Biochemist: The site on this Bacillota PTS EIIA type-2 domain-containing protein mixes hydrophobic side chains with charged and polar ones. How does a 90-residue minibinder cover the first without stranding the second?

The target: MVHNSKISDFISTDNIIVGMNAVSREDAIKQLSNILQKNGVVNDAEAFNQDVLAREKQSTTGIGNNIAIPHGKSASVTIPSFIFAKNNSLLEWDSLDGSQVDIIFLMAIQEKDERNEHLEMLANISSRLMDDQFVENIKKENDPQRLLKIFTKN

The starting binder: MDEKAIEKRLMLMMRLLQILIEDFVEEFVEEIKKKGMSEEEQKKEYDKFENKFYELIYYFFSDNDIPVDEEVFFFLSTELYFLIKKELDQ

Structure prediction before any mutation:
Amino acid sequence: MVHNSKISDFISTDNIIVGMNAVSREDAIKQLSNILQKNGVVNDAEAFNQDVLAREKQSTTGIGNNIAIPHGKSASVTIPSFIFAKNNSLLEWDSLDGSQVDIIFLMAIQEKDERNEHLEMLANISSRLMDDQFVENIKKENDPQRLLKIFTKN
Amino acid sequence: MDEKAIEKRLMLMMRLLQILIEDFVEEFVEEIKKKGMSEEEQKKEYDKFENKFYELIYYFFSDNDIPVDEEVFFFLSTELYFLIKKELDQ
């Protein structure tokens, strides 16, 4: 039997941000890290911010189609989770297709990830992003409660 | 589906797979360096990591109705091995 960590297990309206006004990739990650600390997901927003930026420096997480999936494995994470954000403006993310980003899935992964939860969450989000209808729905929707339904719908 | 839609979907799939591979390689290399493994121990540990990678890729492809055969896995395993060697040489 295969363990499968789904994004539906980690989302609530507190982790759905619409209308964010970040001015850069780095600003977006910083703002979202602060929200994760406020929500109790991380206990040190700046440490988490630096861990995510360190991963981003290795290679871009801009996957095209205006979407990025920044993530960090960090000692500061107390509850594995992700945060979804829609930014009001397009941001440079060094995506290989040249597209800019206004849809962000930021993942917070615990450092003691003995069951490969990091890779399972990343694979699950990646699989959802291959679904054109899912992507179209999250691009159109701006109500957090309706977005929550999209994320938790099987 | 027209040619541009197919190309766009393939590009997305390759990008997501690239990120999965990169994170998997980093996790393996960190484990190797943390434990100070010999080359024989690295090979044995690589076999364990490759099995985990195979499981993740199988579920990723199955969730997206992409058929997976031994030629695809051989190609991916070869790329994984190459990237690990590249990271260890740094």

Structural biologist: That is the problem each replacement faces. All structures and binding effects here are computed, not measured.

Biochemist: Is the first candidate, M13F/I19D, expected to increase affinity?

Structural biologist: No; a large decrease is expected, with no reliable binding pose. In the binder's first helix, M13 lies against target M130, and I19 against target I69 and L122. Burying aspartate among those hydrophobic residues is probably costly, though M13F may contribute.

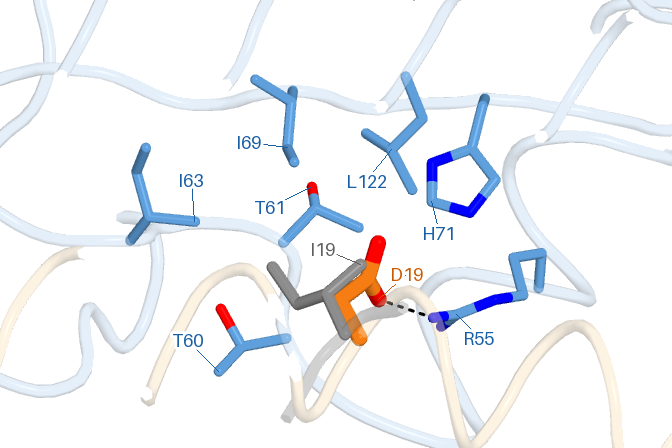
I19D near target I69 and L122, with the old side chain gray, the new one orange and target residues blue. These views use one predicted model apiece and draw its polar contacts as dashes; the discussion ignores those that don't recur across predictions.

Biochemist: Give me a call on Q18K/F49M/L56I/N64H: keep, cut, or indifferent?

Structural biologist: Keep; predicted binding improves, making this the baseline. On the second helix, I56 retains leucine's contacts with target L119 and E120 and adds N116. In the loop, H64 hydrogen-bonds to target S127 as asparagine does, and also to its backbone. K18 and M49 make no lasting contact. The closer fit may help, but no single replacement can take the credit.

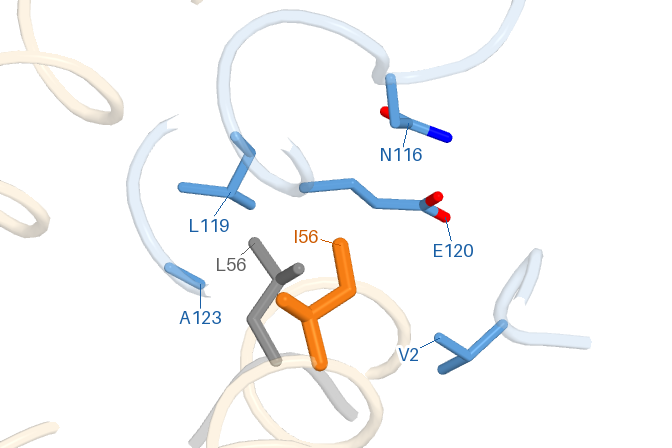
L56I beside target N116, L119 and E120.

Biochemist: Is binding lost with L12W/E22L?

Structural biologist: Yes, predicted binding declines. In the first helix, W12 extends beyond target M130 to I63, G64, N65 and L129. But leucine cannot reproduce E22's salt bridge to target R55 or its hydrogen bond to S59, and that loss may outweigh the added packing.

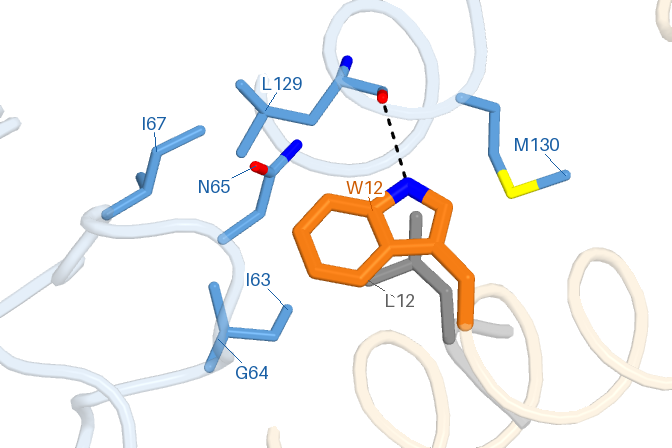
L12W near target I63, L129 and M130.

Biochemist: Does E55P/Y59F improve recognition of the target?

Structural biologist: No, modelled recognition worsens. Both sit in the second helix, facing the target's N-terminus. P55 loses glutamate's hydrogen bond to the target M1 backbone, and proline may strain the helix. F59, lacking a hydroxyl, loses the bond to target N4 and shifts to S127.

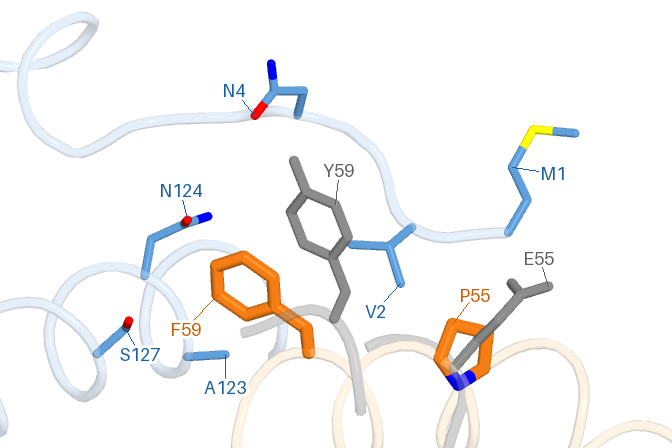
Y59F and E55P near target M1, V2, N4 and S127.

Biochemist: Should L16F/E27M raise affinity?

Structural biologist: Yes, an increase is expected, and this becomes the baseline. F16 keeps leucine's contacts with target I63, S126 and M130 while reaching I69 and L129. Farther along the first helix, M27 trades a salt bridge with target K73 for packing against H118 and L119. Either or both may help by covering more hydrophobic surface.

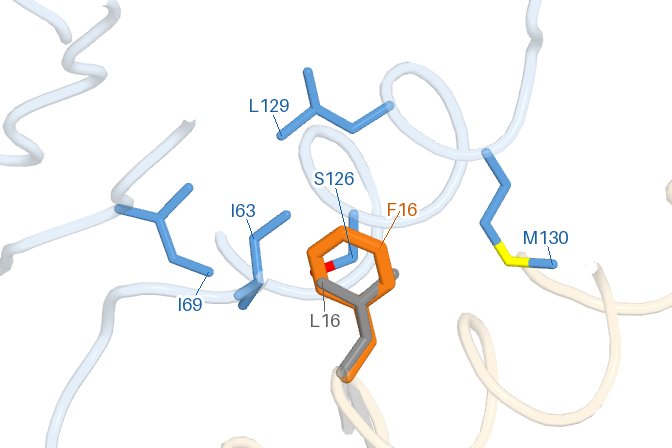
L16F among target I63, I69, S126, L129 and M130.

Biochemist: Your call on M13Y/I56V?

Structural biologist: Indifferent; predicted binding is about flat, so the baseline stands. Y13 rests on target M130 just as methionine does. The shorter V56 lets go of target L119 but keeps E120. Both positions seem to allow some variation in size.

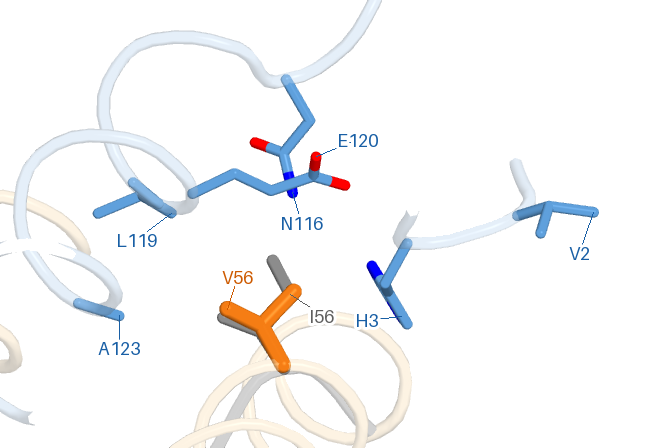
I56V near target L119 and E120.

Biochemist: Does M13Y/F60H cost binding?

Structural biologist: No, it's roughly preserved in the prediction, and neither replacement is adopted. Y13 again meets target M130. On the second helix, H60 keeps phenylalanine's contacts with target A123, N124 and S127, and hydrogen-bonds to E120 instead of packing against it. A polar ring plausibly suits this partly polar surface too.

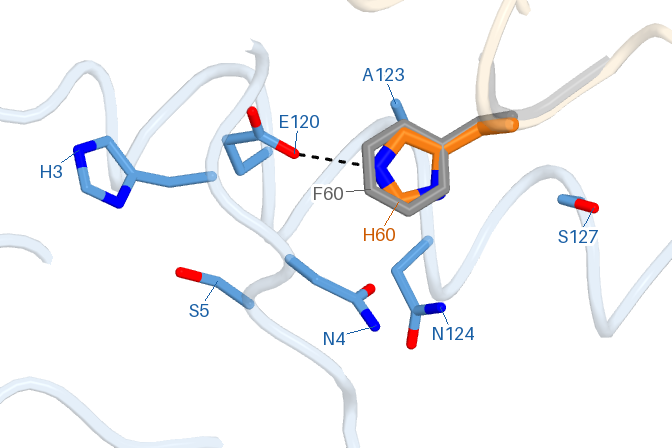
F60H beside target E120, A123, N124 and S127.

Biochemist: Is recognition better with R15M/F16M/M27V/Y59F?

Structural biologist: No, it is predicted to be far worse. M15 gains packing but loses arginine's hydrogen bond to the target I63 backbone. M16 no longer reaches target I69 or M130, V27 only grazes H118, and F59 again forfeits the bond to N4. The damage could be cumulative.

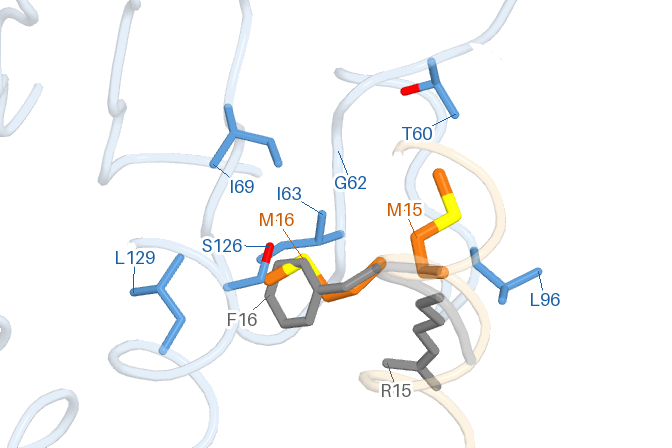
F16M and R15M near target I63, I69, L96 and L129.

Biochemist: Do you expect higher affinity from E26L/F53Y?

Structural biologist: No; a large decrease is expected. In the first helix, L26 packs against target Q58, which glutamate only brushes. In the second, Y53 loses phenylalanine's contact with target L119, and binder E30 also loses its salt bridge to target K73. The added hydroxyl may fit poorly, but these contacts don't fully explain so large a drop.

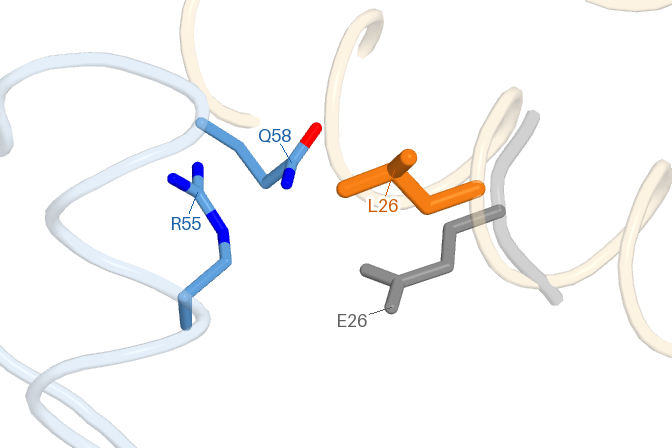
E26L near target R55 and Q58.

Biochemist: Keep, cut, or indifferent on L12F/L20N?

Structural biologist: Cut; predicted binding worsens sharply. In the first helix, L20 covers target L119, L122 and A123, a nonpolar patch that asparagine hardly reaches. F12 gains target I63, S126 and L129, while binder F16 loses I63, I69 and L129. The two rings may be competing for one space.

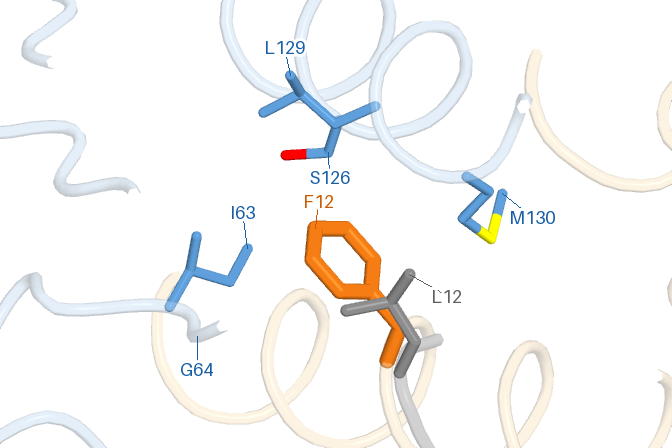
L12F near target I63, S126, L129 and M130.

Biochemist: Is binding lost with D23M/H64K?

Structural biologist: Yes, computed binding declines. Binder D23, in the first helix, forms a salt bridge with target R55 and hydrogen bonds with H71 and H118. Methionine substitutes only packing, against H71, L119 and L122. K64 also abandons histidine's contacts with target S127 and M130, so either loss could matter.

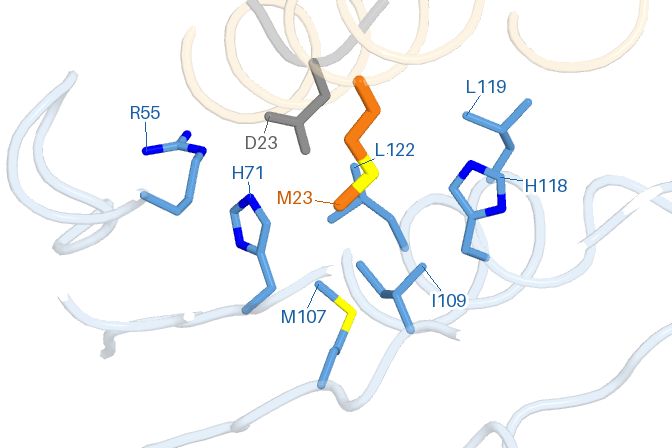
D23M among target R55, H71, H118 and L122.

Biochemist: Does I21S/E31R confer improved recognition?

Structural biologist: Yes, predicted recognition improves, and this is the new baseline. Neither first-helix position holds a contact with the target before or after. The only new feature puts binder E30 near the like-charged target E111, so the contacts don't explain the gain.

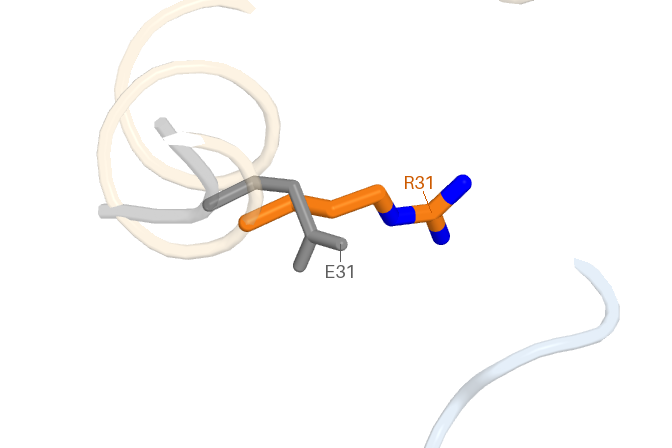
E31R, with no target residue close enough to be drawn.

Biochemist: Is I19V/E26N expected to increase affinity?

Structural biologist: No; little change is expected, and the baseline stays. V19 loses isoleucine's packing on target I69, but its backbone hydrogen-bonds to R55. N26 bonds to target Q58, as does binder E22, which gives up its salt bridge to R55 and its bond to S59. The exchanges appear to balance.

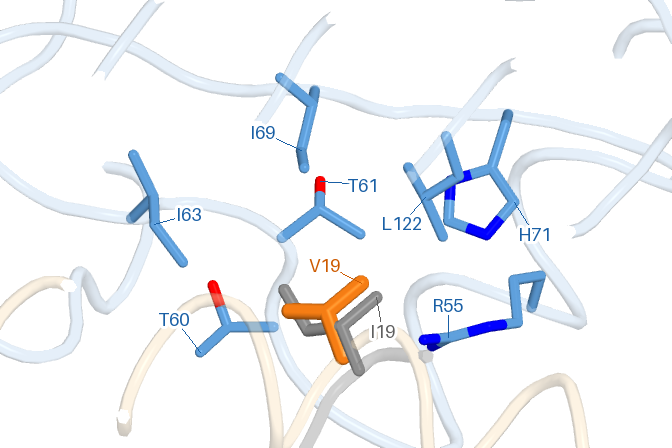
I19V near target R55, I69 and L122.

Biochemist: What's the call on L12E/R15L/M27R/E55D?

Structural biologist: Cut; modelled binding worsens. E12 still touches target M130 but brings a negative charge near D132, which may repel it. L15 loses the hydrogen bond to the target I63 backbone, and D55 the one to M1. R27 swaps packing on target H118 and L119 for bonds with D113 and N116, apparently too little compensation.

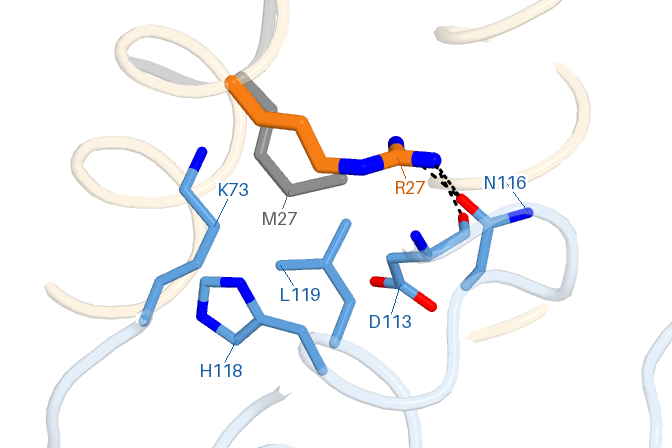
M27R near target D113, N116, H118 and L119.

Biochemist: Does binding drop with L20R/E26K/F60E/I66L?

Structural biologist: Yes, steeply in the prediction, which finds no dependable pose. R20 would put charge against target L119 and L122, and E60 would replace a ring with an acid near target E120. Both look unfavorable, though I can't separate them from K26, near target Q58, or L66, at a loop position that otherwise makes no stable contact.

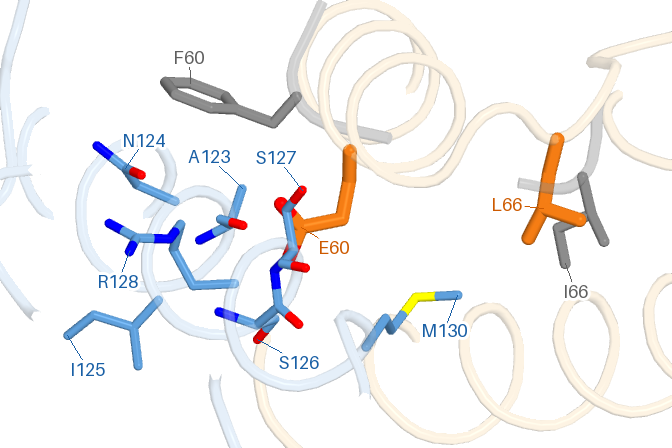
F60E and I66L, overlaid on the baseline's pose, near target A123, N124 and S127.

Biochemist: Does M13I/D23A improve recognition?

Structural biologist: No, predicted recognition is much worse. I13 still packs against target M130, but alanine gives up all of D23's bonds to target R55, H71 and H118 and leaves the space nearly empty. That is the likelier cause.

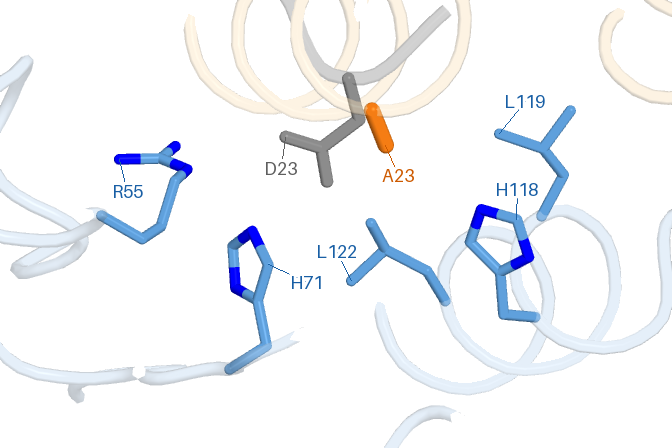
D23A near target R55, H71 and H118.

Biochemist: Should R9W/M13F/D23W/F61N increase affinity?

Structural biologist: No; a large decrease is expected, and the binder has no convincing placement. W23 would force a bulky ring into aspartate's polar network. On the second helix, N61 removes a ring that covers target A123, S126 and M130. W9 and F13 add bulk near target M130, so several causes are possible.

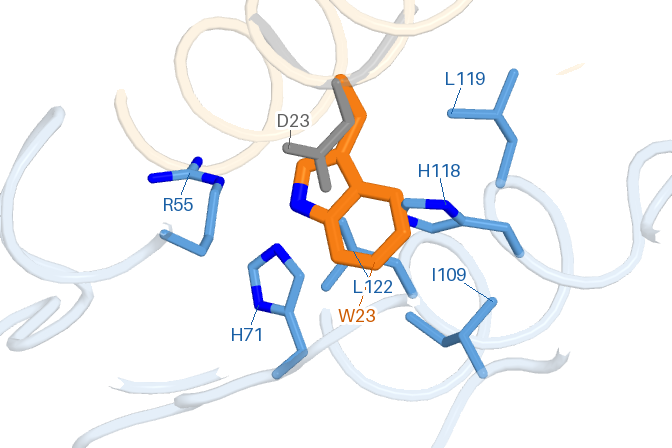
D23W, overlaid on the baseline's pose, near target R55, H71 and H118.

Biochemist: Which design comes out best overall?

Structural biologist: The baseline carrying Q18K/F49M/L56I/N64H, L16F/E27M and I21S/E31R. Its predicted binding is far better than the starting binder's, and its interface is modelled with confidence.

Its sequence: MDEKAIEKRLMLMMRFLKILSEDFVEMFVERIKKKGMSEEEQKKEYDKMENKFYEIIYYFFSDHDIPVDEEVFFFLSTELYFLIKKELDQ

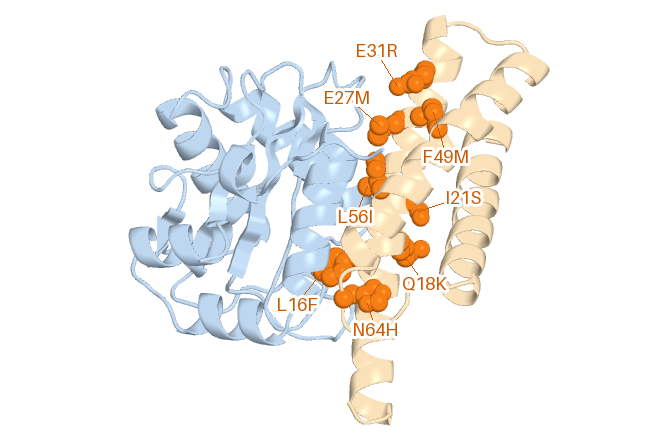
The final complex, with the target pale blue, the binder pale orange and side chains that differ from the start as orange spheres.

Biochemist: So what does this target want from a binder?

Structural biologist: The predictions favor a hydrophobic face with well-placed polar anchors, though every candidate combines replacements, so individual roles are inferred. Binder F16 fills the patch around target I63, I69, L129 and M130, with a branched hydrophobic residue at binder position 19 beside it. Binder L20, F24, M27, F53 and I56 surround target L119, and binder F61 covers target A123, S126 and M130.

Among polar groups, they favor aspartate at binder position 23 for target R55, H71 and H118, with E22 as a second partner for R55. Binder R15 and E55 supply hydrogen bonds to the target's backbone. There is some latitude for tyrosine at binder position 13, valine at 19 or 56, asparagine at 26 and histidine at 60.

The predictions argue against charge at binder position 19, polar or charged residues at 20, and giving up the acid at 23. Candidates with large rings or an acid at 12, or without tyrosine's hydroxyl at 59, also fare worse. Extra packing seems most useful where it neither crowds a neighbor nor displaces a polar anchor.